# Fitting a nanobody to cobalt chelatase CbiK

How could a binder grip a surface so rich in carboxylates, where the footholds in between were largely histidines, backbone groups and a few nonpolar side chains? That was the problem posed by this site on CbiK, a cobalt chelatase from Lactobacillales.

Target sequence: MKSAILLASFGTTFKKTRELTIETIYQELKSAYPNWPIYQAYTSNIVRKRIQEHEGLTRLSPLEALQSLKAEGYQRVYIQPLHVINGSEVDKIYQARRETADQDFQVKIARPLLDIYEDYQDLLSVLDQDIQSLAQDEVMVYMAHGTQAPQFTSYVTLDYMLADKPAYVRCVESYPELEEDFIKDLRQKGIKTVHLRPLMLVAGDHAHNDMASEDPDSWQTQFENYGFHVMIHLEGLGEDPAIRQLYLKHLGELMEEDHAG

Starting nanobody: QVQLQESGGGLEQPGGSLRLSCATSGVLSSIFKIGWYRQAPGKQRELVATFNRRGKARYADFVEGRFTISRDNAKNTVYLQMNGLRPEDTAVYYCHARTLVDSGQVSEHYWGQGTQVTVSS

This is the structural model for those sequences.
């Protein structure tokens, strides 16, 4: 059966970040599956347009990629999303399957980083490396993107599962946001140092502008205004090899299940 | 797409007041962050004051309580009330809007033409 792997991410306009994350995962997939054709797609139409205009780089949408693979005679495509949560961007991948799959063209879609309960446990195990190095008066506050879709609960769940650790998840766009009462509660607990790190595949616009900047509304500035020492970590999740291996694990599980069935 | 038009700049004496206005073509409450920047000759553009999408105002430290940002959602207009003006406040003042598109992961930035504020020494 003529088969391919499709790596599907939101995408990014930041070339160095792309190289450290998405392209590194692509190379790790090529090493793990040396006899498989491996292709890329971006779910963001705006990112696709911008990288074409500014770099001359063409990236297909998930629909365009699947249409192309079908026309080339592929019979099965395994898709690994690089998104952190399910939601509207991952839905574009599922919609592309609905528009292309038939009895002669099978499309199998792996989980994003967080889907089932095991995924949360796996992510927590990786994040524990950041957390276990913290001093007694330090905490980690992860900046997640958030979402207006129902899947905002994924970040709530992750934050809840961190309850016994000196780490928190807060979101830019949705509950739980960074609130003044949360900052004050950390002071009451005797915390003196706050570490900020993005819980995002790439450290992009939000990490640079809303987390780590002198903007008075940045998280750095908000914590500094309450007397905290702030330690900035401008590194996306995809820069961590342990995170990249979770995506490879999700793809491997999908492919093993498909062979068993 | 958001269009921004500033007005209200001019010449003032130290200790004086000016009120800047920024009319927007979009619904003000749907903009992620809107506010004012300034740029003096030979200097980098710097933030003065912003509203976030929840309507919370934030100010740069140099404002020292002298400026107040406000908004009128019905008119889709943001204002900067500038009191206690100093010669170092002399700059072009720009209205800036930041919107989020593409599932909130991509920022778009919009700038007005700028309005000159001059405080005589």
């Amino acid at each position: 059966m003529k088969s391919a792997i499709l790596l599907a991410s939101f995408g990014t306009t930041f070339k160095k970040t792309r190289e450290l994350t998405i392209e590194t995962i692509y190379q790790e997939l090529k090493s793990a599956y040396p006899n498989w054709p491996i292709y890329q797609a971006y779910t963001s139409n705006i990112v696709r347009k911008r990288i074409q205009e500014h770099e001359g780089l063409t990236r297909l949408s998930p629909l365009e990629a699947l249409q192309s693979l079908k026309a080339e005679g592929y019979q099965r495509v395994y898709i690994q999303p690089l998104h952190v949560i399910n939601g509207s961007e991952v839905d574009k991948i599922y919609q592309a399957r609905r528009e292309t799959a038939d009895q002669d063209f099978q499309v199998k879609i792996a989980r994003p980083l967080l889907d089932i309960y095991e995924d949360y446990q796996d992510l927590l195990s990786v994040l524990d490396q950041d957390i276990q190095s913290l001093a007694q008066d330090e905490v980690m506050v992860y900046m997640a993107h958030g979402t207006q879709a129902p899947q905002f609960t994924s970040y709530v769940t992750l934050d809840y599962m961190l309850a016994d650790k000196p780490a928190y998840v807060r979101c830019v766009e949705s509950y739980p946001e960074l609130e003044e009462d949360f900052i004050k509660d950390l002071r009451q607990k005797g915390i003196k140092t706050v570490h900020l790190r993005p819980l995002m595949l790439v450290a992009g616009d939000h990490a640079h502008n809303d987390m780590a900047s002198e903007d008075p509304d940045s998280w750095q500035t908000q914590f500094e205004n309450y007397g905290f020492h702030v330690m900035i970590h401008l590194e996306g999740l995809g820069e961590d090899p342990a995170i990249r291996q979770l995506y490879l694990k999700h793809l491997g599980e999908l492919m093993e299940e498909d062979h068993a069935g | 797409q958001v269009q921004l038009q500033e007005s209200g700049g001019g010449l003032e004496q130290p200790g004086g007041s000016l009120r800047l206005s920024c009319a927007t073509s979009g619904v003000l409450s749907s903009i992620f962050k809107i506010g004012w920047y300034r740029q003096a000759p030979g200097k980098q553009r710097e933030l003065v004051a912003t509203f976030n999408r929840r309507g919370k105002a934030r100010y740069a430290d140099f404002v020292e309580g002298r400026f107040t940002i406000s908004r009128d959602n019905a008119k889709n207009t943001v204002y900067l009330q500038m009191n206690g003006l100093r010669p170092e406040d002399t700059a072009v003042y720009y209205c800036h809007a930041r919107t989020l598109v593409d599932s909130g992961q991509v920022s778009e930035h919009y700038w007005g033409q700028g309005t000159q504020v001059t405080v005589s020494s």

Structures and outcomes alike were computed rather than measured, with each change in binding reflecting a score for the predicted interface. Numbering ran sequentially along each chain, without an antibody scheme. Every substitution was in the nanobody, and each candidate was built on and compared with the incumbent, the best design so far.

## Asp102Arg and Glu108Asp

In CDR3, Asp102 lay against the target's Phe10 and Ile46, hydrogen-bonded to Ser44 and paired with Lys92. Glu108 paired with the target's Arg50. Computed binding went down sharply, leaving no reliable pose. Arginine may have been repelled by Lys92, though either substitution could have contributed.

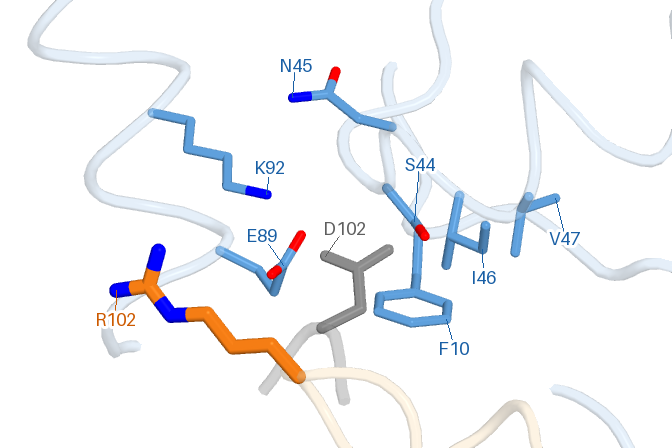
Asp102Arg near target Phe10, Ser44 and Lys92, with the old side chain gray, the new one orange and target residues blue. Throughout, dashed lines are the polar contacts of just the one model drawn; the text counts only contacts that most of the models share.

## Arg58Gly and Asp102Arg

The same charge reversal came with a substitution at CDR2's Arg58, which rested on the target's Pro216, Asp217 and Gln222. The candidate was far inferior by the score, and its placement was uncertain. Stripping one side chain and reversing another's charge probably removed two anchors.

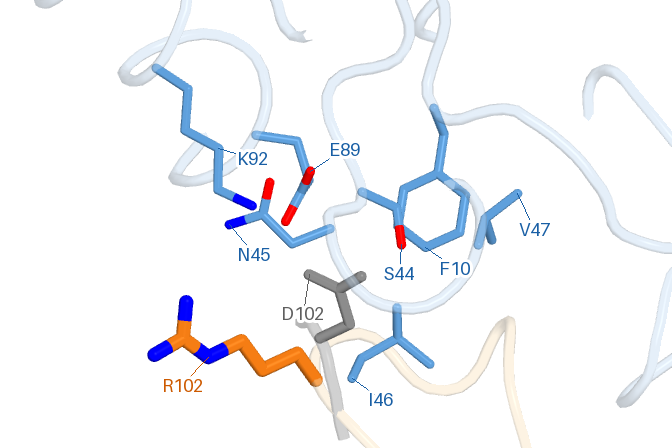
Asp102Arg beside target Ser44, Glu89 and Lys92.

## Gly104His and Val106Arg

Within CDR3, Gly104's backbone hydrogen-bonded to the target's His206, and Val106 touched its Phe10. Computed binding fell steeply. No dependable pose emerged, so crowding by these larger side chains remained a guess.

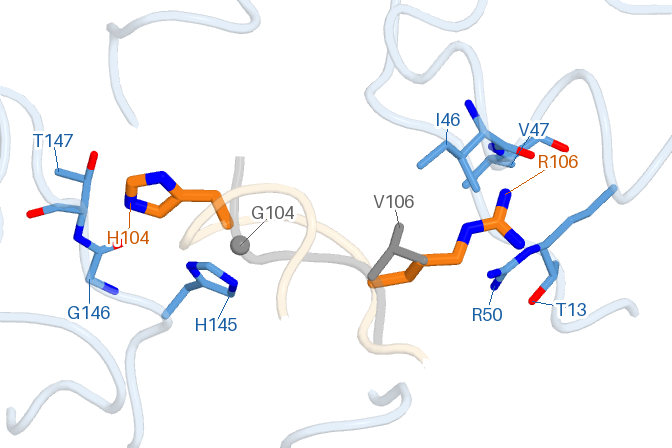
Gly104His and Val106Arg laid onto the earlier pose, near target Ile46, Arg50 and His145.

## Arg58Phe and Gln105Tyr

Arg58 offered the target's Asp217 a salt bridge and Gln222 a hydrogen bond, while CDR3's Gln105 lay against target Phe10 and His145. Computed binding went up, making this candidate the incumbent.

Phe58 gave up the polar bonds but still covered Pro216, Asp217 and Gln222. Tyr105 kept both neighbours and added a backbone hydrogen bond to His145. Aromatic faces plausibly suited these ring-bearing patches, although the credit could not be divided.

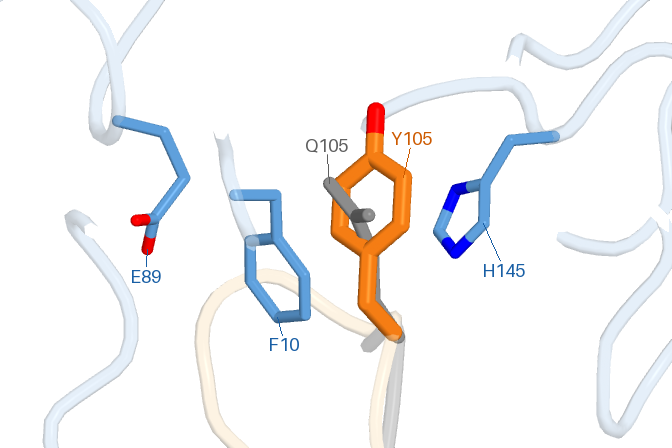
Gln105Tyr among target Phe10, Glu89 and His145.

## Phe32Tyr and Asp102Glu

CDR1's Phe32 touched the target's Val172 and His206, and Asp102 still paired with its Lys92. This candidate was inferior by the score. Tyr32 lost Val172, while Glu102 reached the target's Asn45 but missed Lys92. Either loss might have mattered.

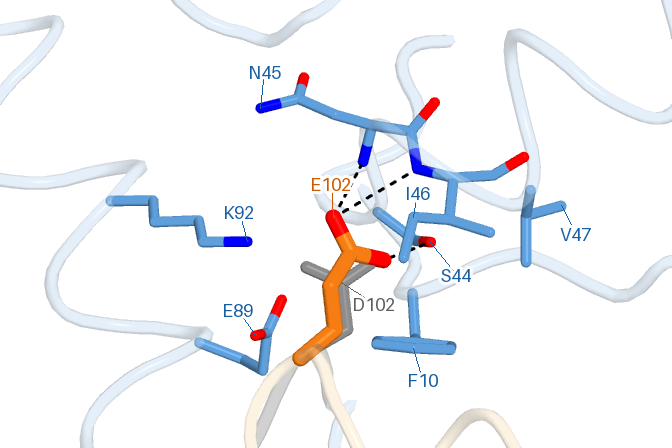
Asp102Glu near target Ser44, Asn45 and Lys92.

## Asp102Glu and Ser103Asp

Here Asp102, the partner of target Lys92, changed alongside Ser103, which hydrogen-bonded to target Ser88 and Glu89. The candidate proved superior by the score and became the incumbent.

This time Glu102 kept Lys92 while bonding to the backbone of target Asn45. Asp103 switched to the target's Thr147 and Gln148 backbone, despite nearby Glu173. Together, the acids seemed to fasten the loop to both sides of the site.

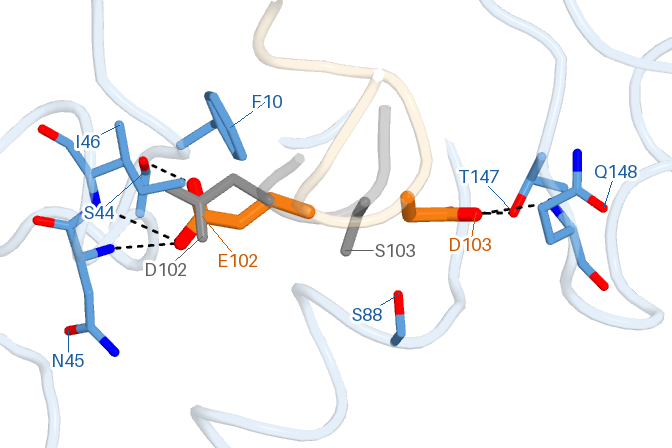
Asp102Glu and Ser103Asp with target Ser44, Asn45, Thr147 and Gln148.

## Glu102Val and Asp103Ser

Glu102 held the target's Ser44, Asn45 and Lys92, and Asp103 held its Thr147 and Gln148. Computed binding dropped heavily, with no trustworthy pose. Serine had served at 103 before, so suspicion fell mainly on valine, whose side chain could form neither hydrogen bonds nor salt bridges.

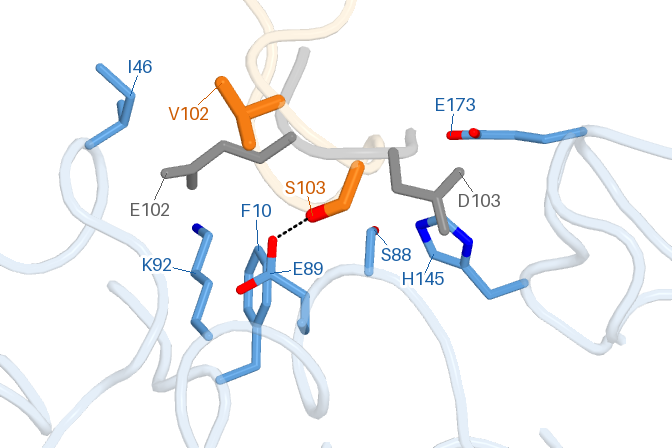
Glu102Val and Asp103Ser near target Phe10, Ser88 and Lys92.

## Lys33Arg and Phe58Trp

CDR1's Lys33 bridged the target's Asp210 and Asp217, beside the patch that Phe58 covered. By the score, the result was much inferior. Arg33 paired with target Asp215 instead, and Trp58 retained only Pro216. Charge and aromaticity were preserved, so shape was the likelier problem.

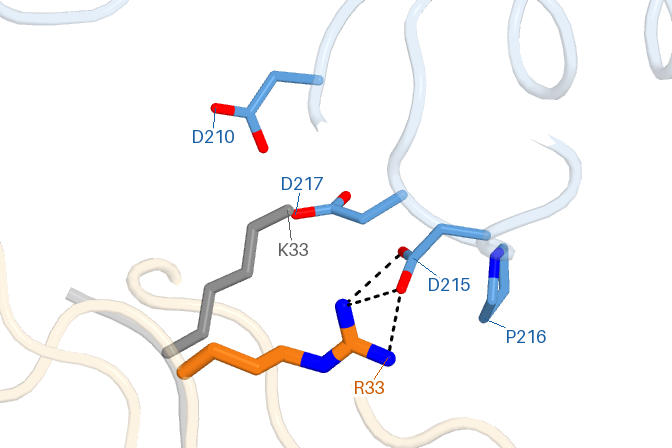
Lys33Arg near target Asp210, Asp215 and Asp217.

## Phe32Ala and Thr50Leu

Phe32 rested on the target's Val172, while the nanobody's Thr50, in CDR2, only grazed target Asp217. Computed binding went down. Ala32 made no lasting contact, and Leu50 settled against Asp217 as Lys33 lost its packing there. The new contact apparently did not repay the losses.

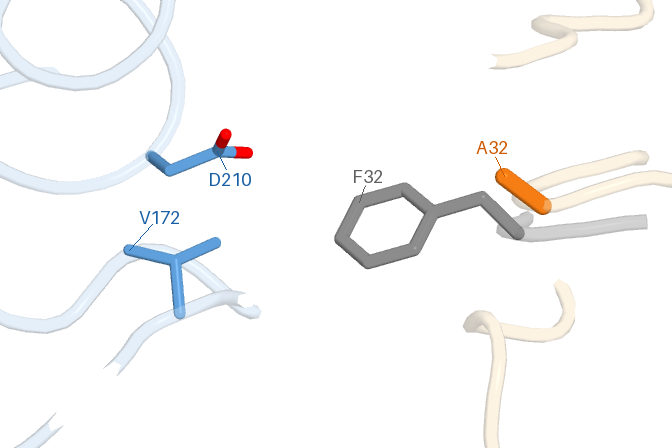
Phe32Ala with target Val172 and Asp210.

## Phe32Leu and Gly104Glu

Phe32 leaned on target Val172, and Gly104 bonded through its backbone to target His206. Computed binding declined drastically, and no pose could be trusted. A carboxylate near the target's Glu173 was a plausible liability, though losing the ring may also have hurt.

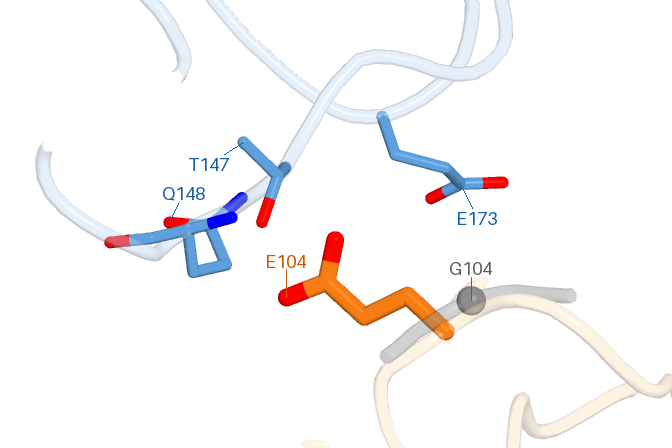
Gly104Glu near target Thr147, Gln148 and Glu173.

## Leu100Phe and Glu102Asp

In CDR3, Leu100 touched the target's His206, while Glu102 reached its Asn45 and Lys92. The score placed this candidate far below the incumbent.

Phe100 kept His206, but Asp102 lost Asn45, Ile46 and Lys92 while staying near the target's negative Glu89. Aspartate had reached Lys92 in earlier designs, so its shorter length perhaps mattered only beside Asp103 or Phe100.

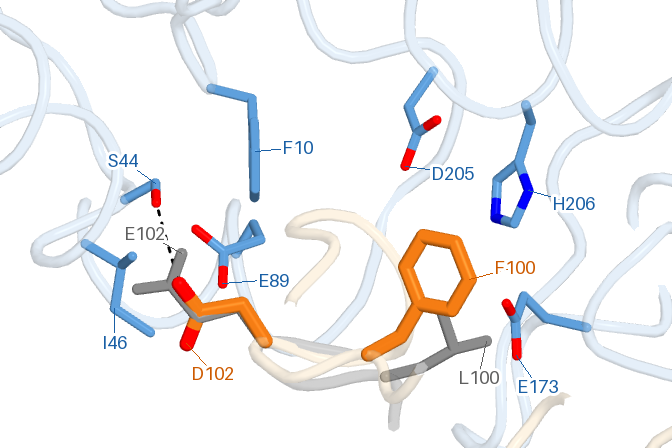
Glu102Asp and Leu100Phe with target Phe10, Ser44, Glu89 and His206.

## Lys33Arg and Asp103Thr

Lys33 paired with target Asp210 and Asp217, and Asp103 bonded to target Thr147 and Gln148. Computed binding decreased. Arg33 again traded Asp210 for Asp215, this time keeping Asp217, while Thr103 turned toward target Ser88 and Glu89, as serine had. Both shifts probably gave up useful attachments.

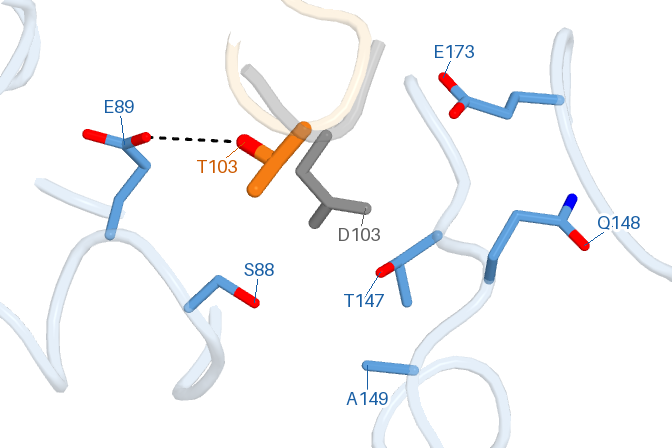
Asp103Thr among target Ser88, Glu89, Thr147 and Gln148.

## Gly104Asn and Glu108Leu

Gly104 offered target His206 only its backbone, and Glu108 by now merely brushed target Ile46 and Arg50. Computed binding rose, and this candidate took over as incumbent.

Asn104 kept the His206 bond, added hydrogen bonds to the backbone of target His145 and Gly146, and nestled against Glu173. Leu108 remained peripheral. The small neutral amide therefore seemed the likelier contributor, although it was never tried alone.

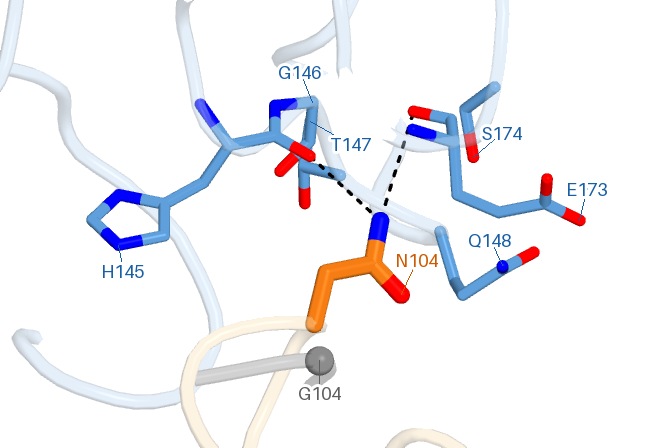
Gly104Asn beside target His145, Gly146 and Glu173.

## Lys33Glu and Glu102Asn

Lys33 paired with the target's Asp210 and Asp217, and Glu102 with its Lys92. This candidate was markedly inferior by the score and lacked a credible pose. Glu33 would presumably have faced repelling aspartates, while neutral Asn102 could not preserve a salt bridge.

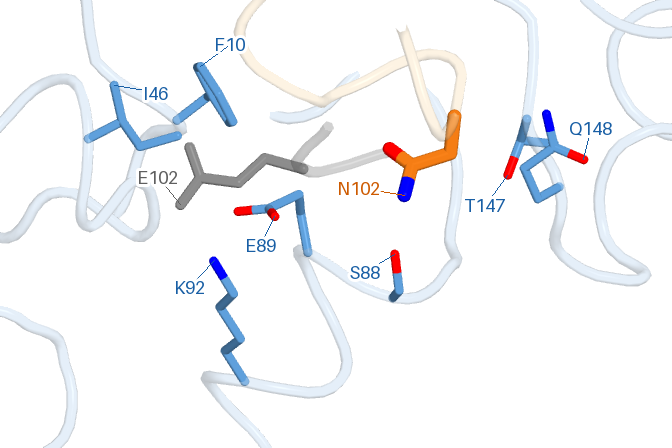
Glu102Asn laid onto the earlier pose, near target Phe10, Glu89 and Lys92.

## Phe58Ile and Asn104Ile

Phe58 covered target Pro216, Asp217 and Gln222, while Asn104 bonded to target His145, Gly146 and His206. Computed binding went down a long way. Ile58 hardly reached its patch, and Ile104 made contact around target Thr147 and Glu173 without those hydrogen bonds. Nonpolar bulk apparently replaced neither a flat ring nor an amide.

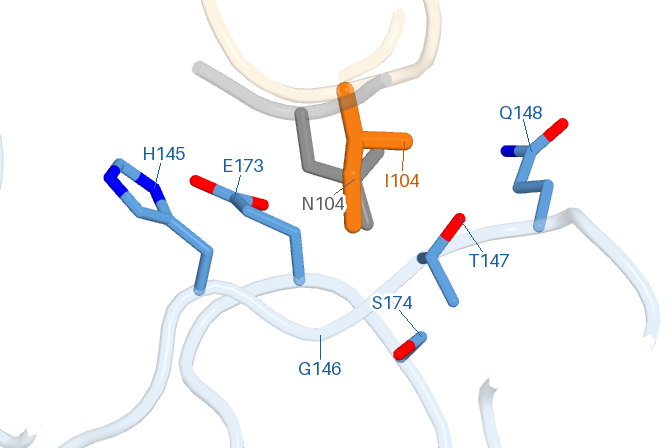
Asn104Ile near target His145, Gly146, Thr147 and Glu173.

## What the predictions favored

The best design carried Arg58Phe, Asp102Glu, Ser103Asp, Gly104Asn, Gln105Tyr and Glu108Leu. Its interface was confidently predicted, and its computed binding was far above that of the start.

Final nanobody: QVQLQESGGGLEQPGGSLRLSCATSGVLSSIFKIGWYRQAPGKQRELVATFNRRGKAFYADFVEGRFTISRDNAKNTVYLQMNGLRPEDTAVYYCHARTLVEDNYVSLHYWGQGTQVTVSS

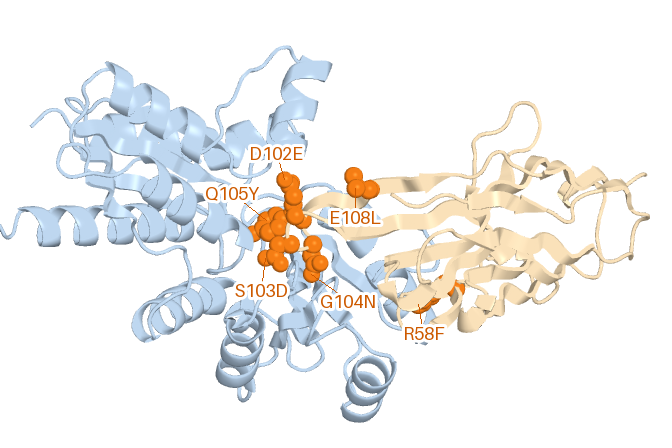
The final complex, with the target pale blue, the nanobody pale orange and substituted side chains as orange spheres.

Since substitutions always came in pairs, each preference remained an inference. In CDR3, the predictions favored glutamate at 102 for the target's Ser44, Asn45 and Lys92, and aspartate at 103 for its Thr147. They favored asparagine at 104 for the target's His145 and Gly146 backbone, and tyrosine at 105 against its Phe10 and His145.

Elsewhere, they favored phenylalanine at 32 and 58, against target Val172 and Pro216 respectively, and lysine at 33 for target Asp210 and Asp217. The nanobody's Arg53, Arg54, Lys56 and Arg98 also paired with target acids, but were never varied.

The changes to avoid appeared to be removing the acid at 102, placing bulky or acidic side chains at 104, and replacing Phe32, Lys33 or Phe58, even with close relatives. Acidic as this surface was, the predictions favored matching each side chain to its local partners over simply adding positive charge.